User: The target is a helix-turn-helix protein from Actinomycetes: MVRLPLTPAQIEAGRRLGTHLRTARGDRDLASVAEAAGISPETLRKIETGRLPSPAFGTVVALSQALDIPLQELADTWRAASLAESA

The starting antibody Fv, numbered sequentially along its heavy (H:) and light (L:) chains, is: VH: EVTLKESGPALVKPTQTLTLTCTFSGFSFTNGQIRIGWIRQPPGKALEWLANISSRDKKNYNPSLKNRLTISKDTSKNQVVLTMTNMDPVDTATYYCARSIDGDIEVWGQGTMVTVSS VL: DIQMTQSPSSLSASVGDRVTITCLASEDIHAFLAWYQQKPGKAPKLLIQAAEELESGVPSRFSGSGSGTDYTLTISSLQPEDFATYYCQQDFSSSLTFGGGTKVEIK

Structure prediction before any mutation:
Amino acid sequence: MVRLPLTPAQIEAGRRLGTHLRTARGDRDLASVAEAAGISPETLRKIETGRLPSPAFGTVVALSQALDIPLQELADTWRAASLAESA
Amino acid sequence: EVTLKESGPALVKPTQTLTLTCTFSGFSFTNGQIRIGWIRQPPGKALEWLANISSRDKKNYNPSLKNRLTISKDTSKNQVVLTMTNMDPVDTATYYCARSIDGDIEVWGQGTMVTVSS
Amino acid sequence: DIQMTQSPSSLSASVGDRVTITCLASEDIHAFLAWYQQKPGKAPKLLIQAAEELESGVPSRFSGSGSGTDYTLTISSLQPEDFATYYCQQDFSSSLTFGGGTKVEIK
Repeated sequence: MVRLPLTPAQIEAGRRLGTHLRTARGDRDLASVAEAAGISPETLRKIETGRLPSPAFGTVVALSQALDIPLQELADTWRAASLAESA
Repeated sequence: EVTLKESGPALVKPTQTLTLTCTFSGFSFTNGQIRIGWIRQPPGKALEWLANISSRDKKNYNPSLKNRLTISKDTSKNQVVLTMTNMDPVDTATYYCARSIDGDIEVWGQGTMVTVSS
Repeated sequence: DIQMTQSPSSLSASVGDRVTITCLASEDIHAFLAWYQQKPGKAPKLLIQAAEELESGVPSRFSGSGSGTDYTLTISSLQPEDFATYYCQQDFSSSLTFGGGTKVEIK
């Protein structure tokens, strides 16, 4: 089975998710948050900057817990740009 | 427009305390992603980071200078203040205020030259 | 404290030359590296963040690469406005550090 590439809307949703997570991390050390979420500092930097726009769901859950963000808020952020595809 | 403006004395005598003020405008210092800090550059020499401060008052200092540096903020005046004690002629440099996001310094002040001599 | 060793300290090159500047970190900095350009009498200007991400408005002849401890800035075809001093800087630790700088001079 061939994996389909991400759509422009999915990539943009990932950028919004990354920005939301980066804002929530605030002035906390990236390496400390990455450790709490069970991911490398490189992976967290990529998620925050949108270079990894579709992280595994388990990673999103772990970041929700590490940053004390309701998981639904992250889902809402990701969904908000899906309307850009309809244009 | 985001701006940073350094102010302070141009001349300081050895052993005196230097106080530098950075007045900023064009952004809100409430976002935890933003740090404001200080970098210096002796004439003809490399950049040296000194300190930064977050909107939540988290402070970081250059470890080789930490005993001489204090950074603080006054958000009501849009100011960040650096003090450096026991100035010496080797501390002669241009001092830059700088704003960073995620450690990347994207806005620099024009710098202020501080000369330390008797 | 993470030390940044930048080389060469200076180089002479001609317009059109390919220029490569290297930056070595004393420990893994996980691509948390920025490159700055500084012209005489001016404040530095951010060129590249995250080792390889060009800032808006930076010409595509600039590129960054590297991982772990080894990073490079490349100018593919040097232009007259590119003669400047270049600095690397790590932001992985809370104690930021700069490389010693590389002065790029006209030959």

Reply: All structures and binding effects here are computed predictions, not measurements.

User: The first round changes H:glycine 32 to alanine in CDR-H1, where the glycine makes a backbone-to-backbone hydrogen bond with target Asp27. Evaluate the effect on affinity.

Reply: Predicted affinity increases, and the mutation is kept. Alanine retains the hydrogen bond and rests against target Gly26, so its methyl group probably fills a little space beside that loop.

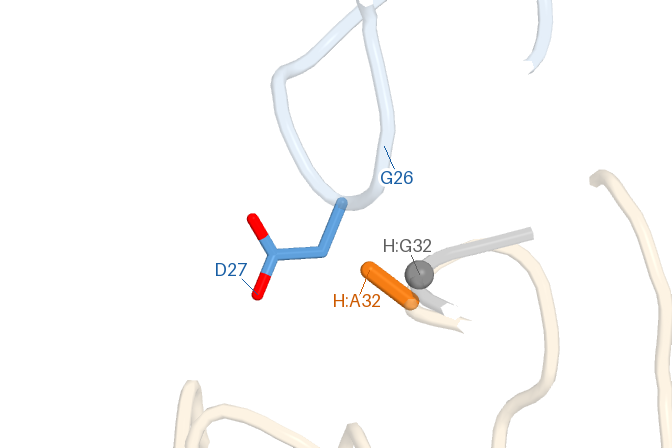
H:glycine 32 to alanine beside target Gly26 and Asp27, with the old residue gray, the new one orange and the target's residues blue. These views use one predicted model apiece and draw its polar contacts as dashes; the text counts only contacts that most of the models share.

User: H:Asp102 in CDR-H3 forms salt bridges with target Arg22 and Arg25. Does changing H:aspartate 102 to serine cost any binding?

Reply: Yes, much of the predicted binding is lost, so aspartate stays. No reliable pose emerges, probably because neutral serine cannot balance the two arginines on that helix.

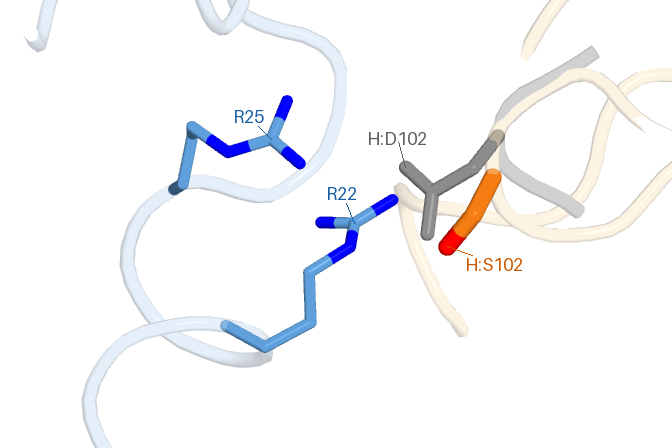
H:aspartate 102 to serine, laid onto the earlier design's pose, with target Arg22 and Arg25.

User: H:Arg56 in CDR-H2 only grazes target Asp27. Does H:arginine 56 to lysine compromise binding relative to the best design so far?

Reply: Yes, predicted binding weakens, and arginine remains. The variant's placement is uncertain. Both residues are positive, so arginine's reach or flat tip may matter, though such a faint contact explains little.

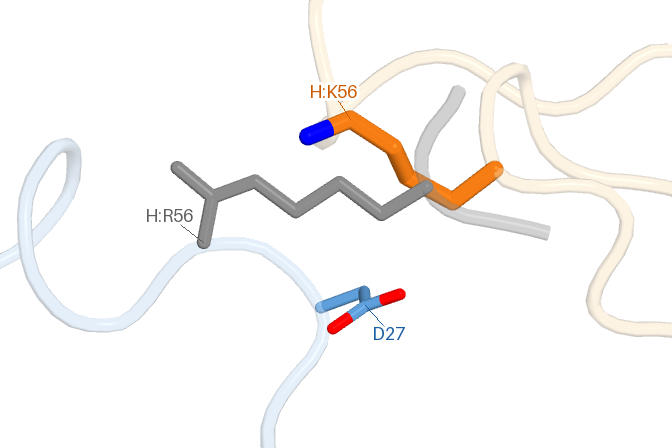
H:arginine 56 to lysine, with target Asp27.

User: L:Ala31 in CDR-L1 brushes target Arg45. Describe how affinity changes with L:alanine 31 to glutamate.

Reply: Predicted affinity falls, so the mutation is dropped. The new carboxylate sits near target Glu42, suggesting repulsion. Across the interface, H:Ala32, H:Arg35 and H:Ser54 each lose a contact with target Asp27.

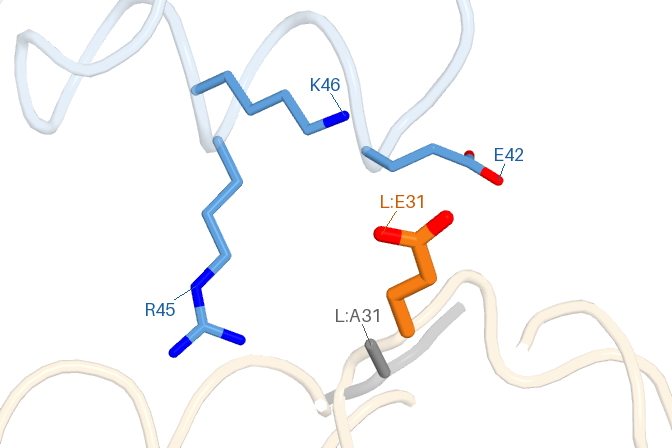
L:alanine 31 to glutamate, with target Glu42, Arg45 and Lys46.

User: At that same spot beside target Arg45, would L:alanine 31 to serine be a gain or a loss?

Reply: A large predicted loss, with no dependable pose, so alanine stays. Serine is uncharged, so repulsion cannot explain both results here. The position may prefer a small nonpolar side chain.

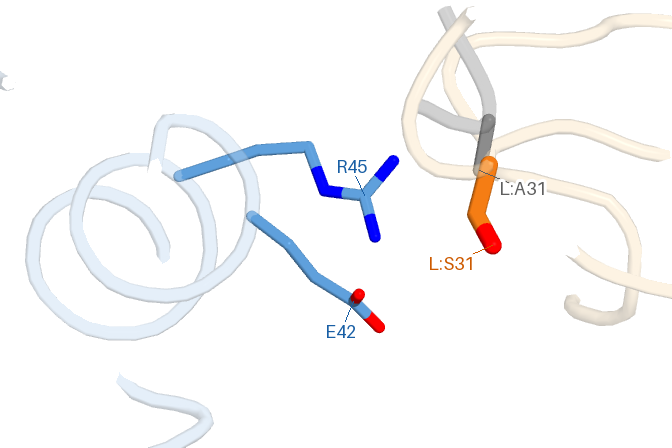
L:alanine 31 to serine, with target Glu42 and Arg45.

User: Back at the residue that pairs with target Arg22 and Arg25, evaluate H:aspartate 102 to tyrosine.

Reply: Predicted affinity decreases sharply, and aspartate is retained. The complex cannot be modelled with confidence. A small and a large neutral replacement both fare badly, which points to the negative charge as the important feature.

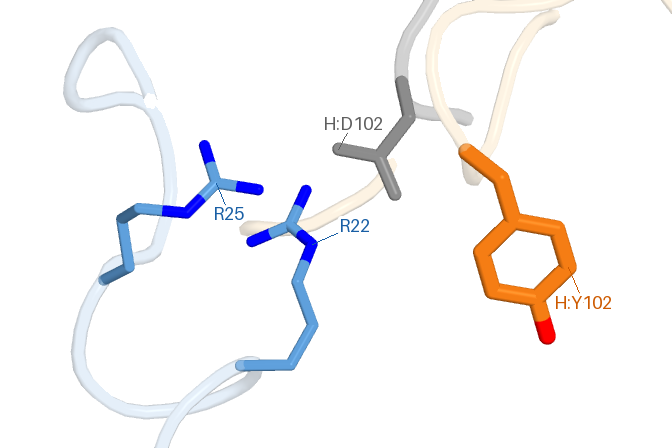
H:aspartate 102 to tyrosine, superimposed on the earlier design's pose, with target Arg22 and Arg25.

User: L:His30 lies against target Pro41 and Glu42, with a hydrogen bond to Glu42 and a backbone one to Arg45. Does L:histidine 30 to tyrosine cost us anything?

Reply: Yes, predicted binding drops steeply, so histidine stays. There is no trustworthy pose to inspect, but the longer tyrosine may fit poorly against this helix.

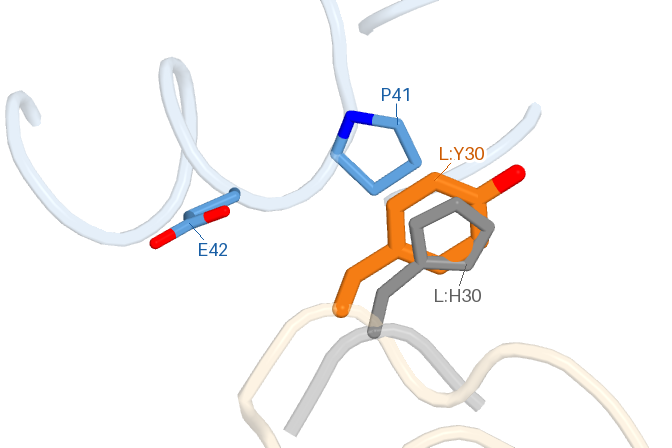
L:histidine 30 to tyrosine, with target Pro41 and Glu42.

User: L:Glu52 in CDR-L2 makes marginal contact with target Arg51. Does L:glutamate 52 to tryptophan compromise binding?

Reply: Yes, it is predicted to, and glutamate remains. Tryptophan finds no lasting contact with the target. Its rigid ring may be less able than a flexible polar side chain to meet the arginine.

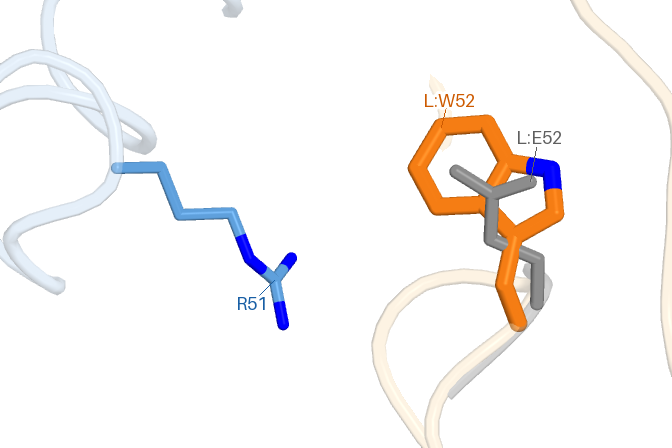
L:glutamate 52 to tryptophan, with target Arg51.

User: L:Phe32 in CDR-L1 sits against target Leu30, Pro41 and Arg45. Describe the change from L:phenylalanine 32 to leucine.

Reply: Predicted affinity rises, making this the best design so far. Leucine still touches target Leu30 and Arg45, and L:Gln49 gains a hydrogen bond to Arg45. L:Asp28 no longer lies near the like charge of target Glu42, although H:Ala32 and L:His30 each lose a hydrogen bond. The smaller hydrophobic residue may let its neighbours settle more comfortably.

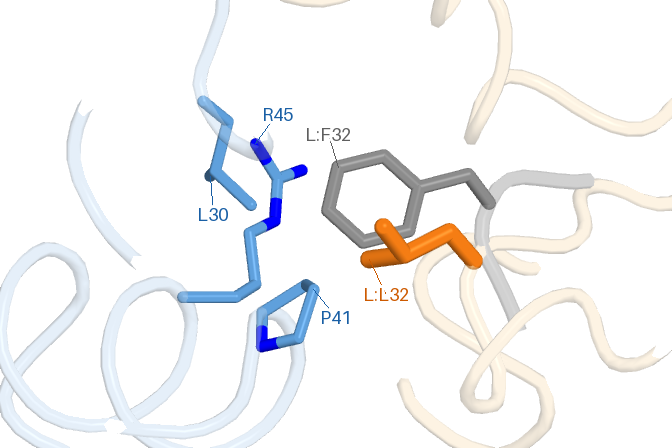
L:phenylalanine 32 to leucine, with target Leu30, Pro41 and Arg45.

User: L:Phe92 in CDR-L3 covers target Ala31 and Pro41. Would L:phenylalanine 92 to alanine be a gain or a loss?

Reply: A heavy loss in predicted binding, so it is set aside. No convincing pose is found. A lone methyl group is probably too short to reach this nonpolar patch.

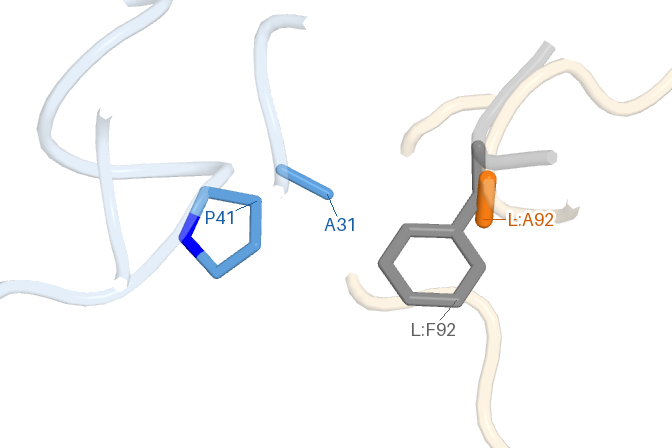
L:phenylalanine 92 to alanine, laid onto the earlier design's pose, with target Ala31 and Pro41.

User: In the best design so far, L:Glu52 leans on target Arg51 and forms a salt bridge with it. Evaluate L:glutamate 52 to glutamine.

Reply: There is no discernible effect on predicted affinity, so glutamate stays. Glutamine keeps the packing without the salt bridge. Taken with the tryptophan round, this suggests that shape matters more here than charge.

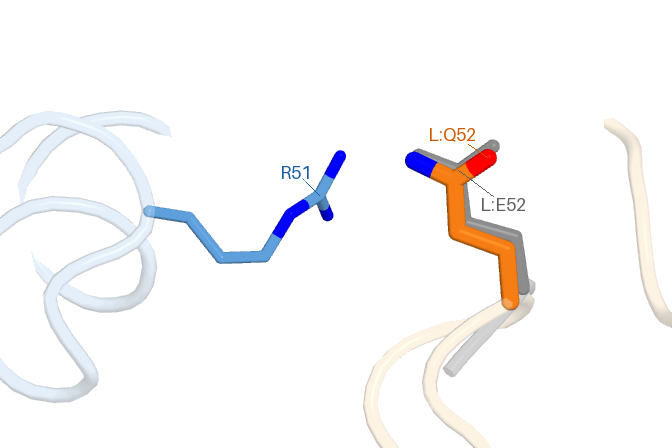
L:glutamate 52 to glutamine, with target Arg51.

User: H:Ser54 in CDR-H2 touches target Asp27 and hydrogen-bonds to it. Does H:serine 54 to asparagine cost any binding?

Reply: Yes, the predicted cost is large, and serine is retained. The variant has no well-defined pose. Its amide may be poorly placed to pair with the aspartate, but that is tentative.

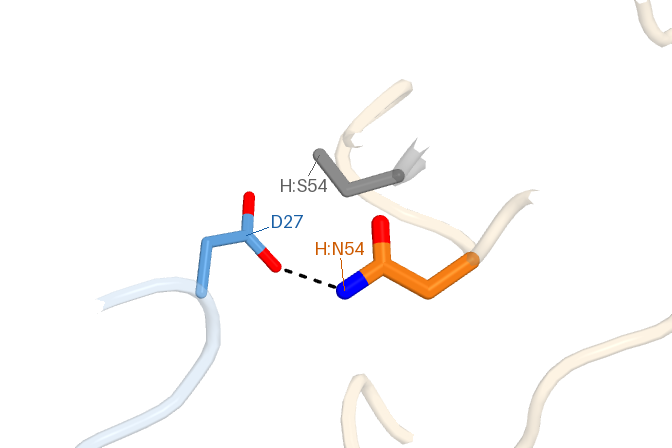
H:serine 54 to asparagine, with target Asp27.

User: H:Ala32 rests on target Gly26. Does H:alanine 32 to valine compromise binding?

Reply: Yes, predicted binding suffers badly, so alanine stays. No reliable pose results. With alanine ahead of both glycine and valine, there seems to be room for a methyl group but not a branched side chain.

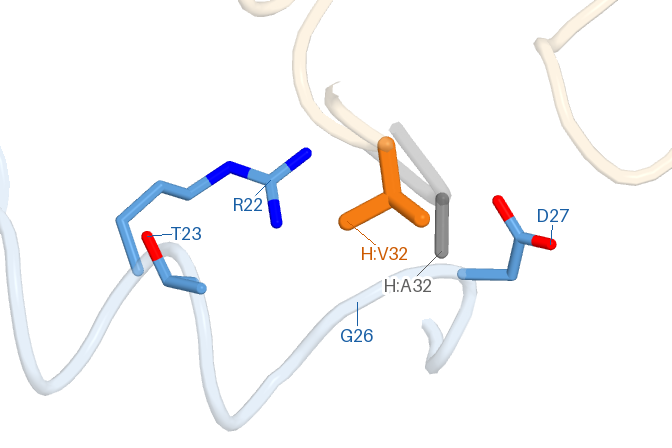
H:alanine 32 to valine, with target Arg22, Thr23, Gly26 and Asp27.

User: Returning to the ring over target Ala31 and Pro41, describe the change from L:phenylalanine 92 to leucine.

Reply: Predicted affinity rises, and the mutation is carried forward. Leucine keeps only the contact with target Pro41. It plausibly supplies hydrophobic bulk that alanine lacks while fitting more easily than the ring.

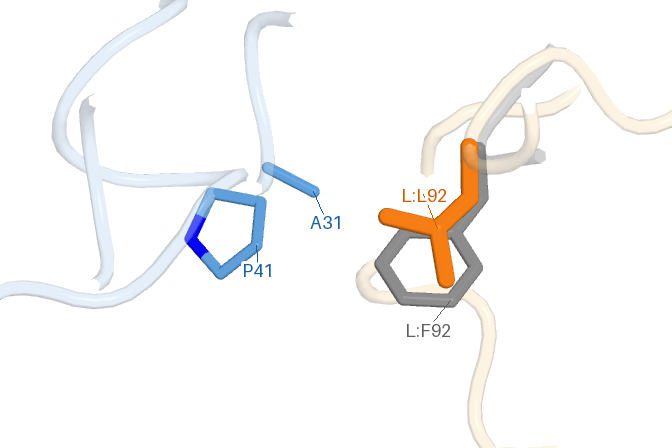
L:phenylalanine 92 to leucine, with target Ala31 and Pro41.

User: L:Glu55 in CDR-L2 has no consistent contact with the target. Would L:glutamate 55 to glutamine be a gain or a loss?

Reply: Neither, by prediction, so glutamate remains. Glutamine also stays clear of the target, which probably explains the indifference. The hydrogen bond from L:Gln49 to target Arg45 disappears at no evident cost.

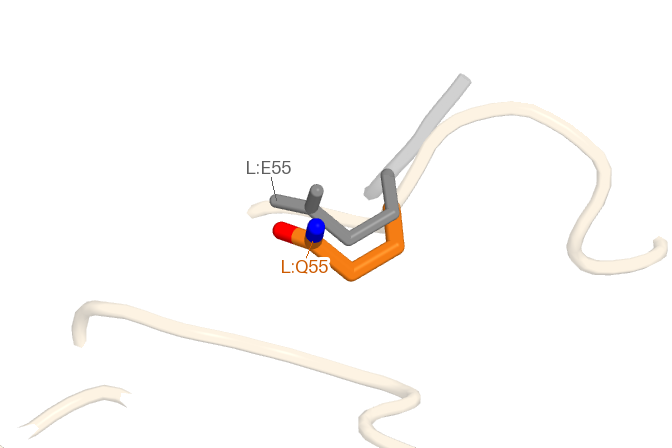
L:glutamate 55 to glutamine, with no target residue close enough to draw.

User: At the serine that hydrogen-bonds to target Asp27, evaluate H:serine 54 to phenylalanine.

Reply: Predicted affinity is about the same, so serine stays. The ring lies against target Asp27 without that bond, and H:Arg35 and L:Gln49 lose hydrogen bonds too. H:Arg35 also comes near the like charge of target Arg22. New backbone hydrogen bonds, from H:Ile101 to target Arg22 and H:Asp102 to target Arg45, may compensate. Size alone therefore seems not to explain the asparagine result.

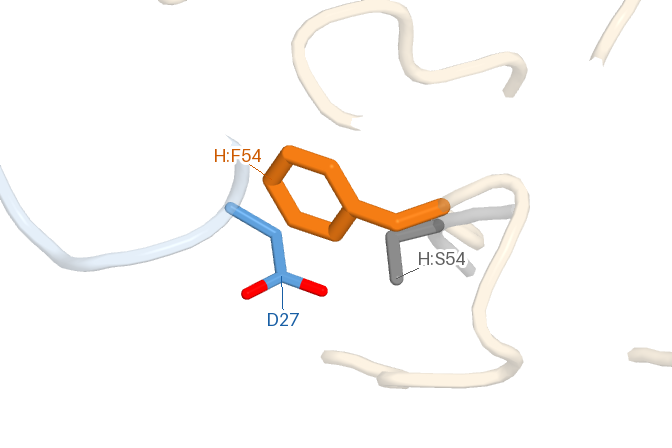
H:serine 54 to phenylalanine, with target Asp27.

User: L:Asp91 in CDR-L3 makes no stable contact with the target. Does L:aspartate 91 to serine cost us anything?

Reply: No, it gains predicted binding and is kept. Serine has no steady contact either. L:Leu32 and L:Gln49 lose their contacts with target Arg45, and L:Glu52 its salt bridge with target Arg51, so the contacts do not explain the gain.

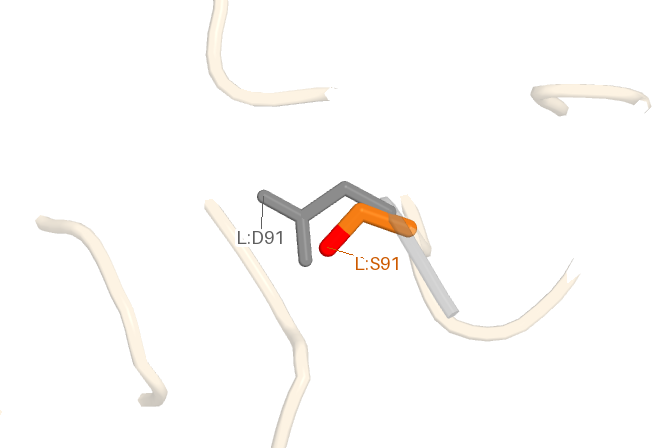
L:aspartate 91 to serine, with no target residue near enough to show.

User: Which design is best overall?

Reply: It combines H:glycine 32 to alanine, L:phenylalanine 32 to leucine, L:aspartate 91 to serine and L:phenylalanine 92 to leucine. Its predicted binding is far better than the starting design's, and its interface is modelled with confidence.

Its sequence is: VH: EVTLKESGPALVKPTQTLTLTCTFSGFSFTNAQIRIGWIRQPPGKALEWLANISSRDKKNYNPSLKNRLTISKDTSKNQVVLTMTNMDPVDTATYYCARSIDGDIEVWGQGTMVTVSS VL: DIQMTQSPSSLSASVGDRVTITCLASEDIHALLAWYQQKPGKAPKLLIQAAEELESGVPSRFSGSGSGTDYTLTISSLQPEDFATYYCQQSLSSSLTFGGGTKVEIK

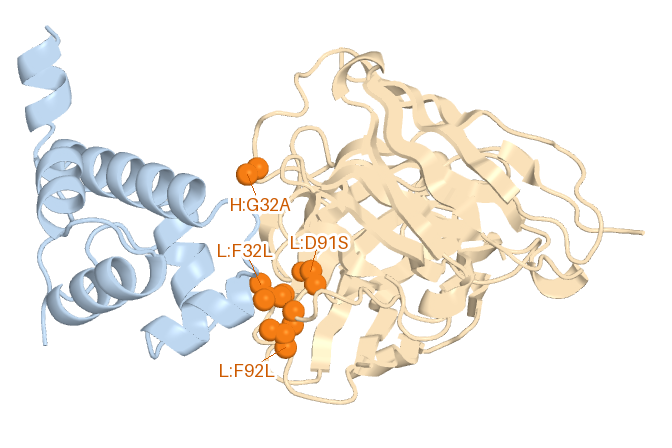
The whole final complex, with the target pale blue, the binder pale orange and the side chains that differ from the start as orange spheres.

User: What does this target want from a binder?

Reply: On the heavy chain, the predictions favor a negative charge at H:102, facing target Arg22 and Arg25, and alanine at H:32 against target Gly26. H:Arg35, H:Ser54, H:Arg56 and H:Lys58 gather around target Asp27, with the lysine also pairing with target Asp29.

On the light chain, they favor medium-sized hydrophobic residues: L:Leu32 on target Leu30 and L:Leu92 on target Pro41. Histidine suits L:30 and alanine L:31, beside target Pro41 and Glu42. L:Glu53 forms salt bridges with target Arg45 and Arg51, though no mutation tests it, while the charges at L:52 and L:55 appear dispensable. Serine is preferred to aspartate at L:91 for reasons that remain unclear.

The predictions argue against neutral residues at H:102, valine at H:32, asparagine at H:54 and lysine at H:56. They also disfavor polar residues at L:31, larger rings at L:30 and L:52, and trimming L:92 to alanine.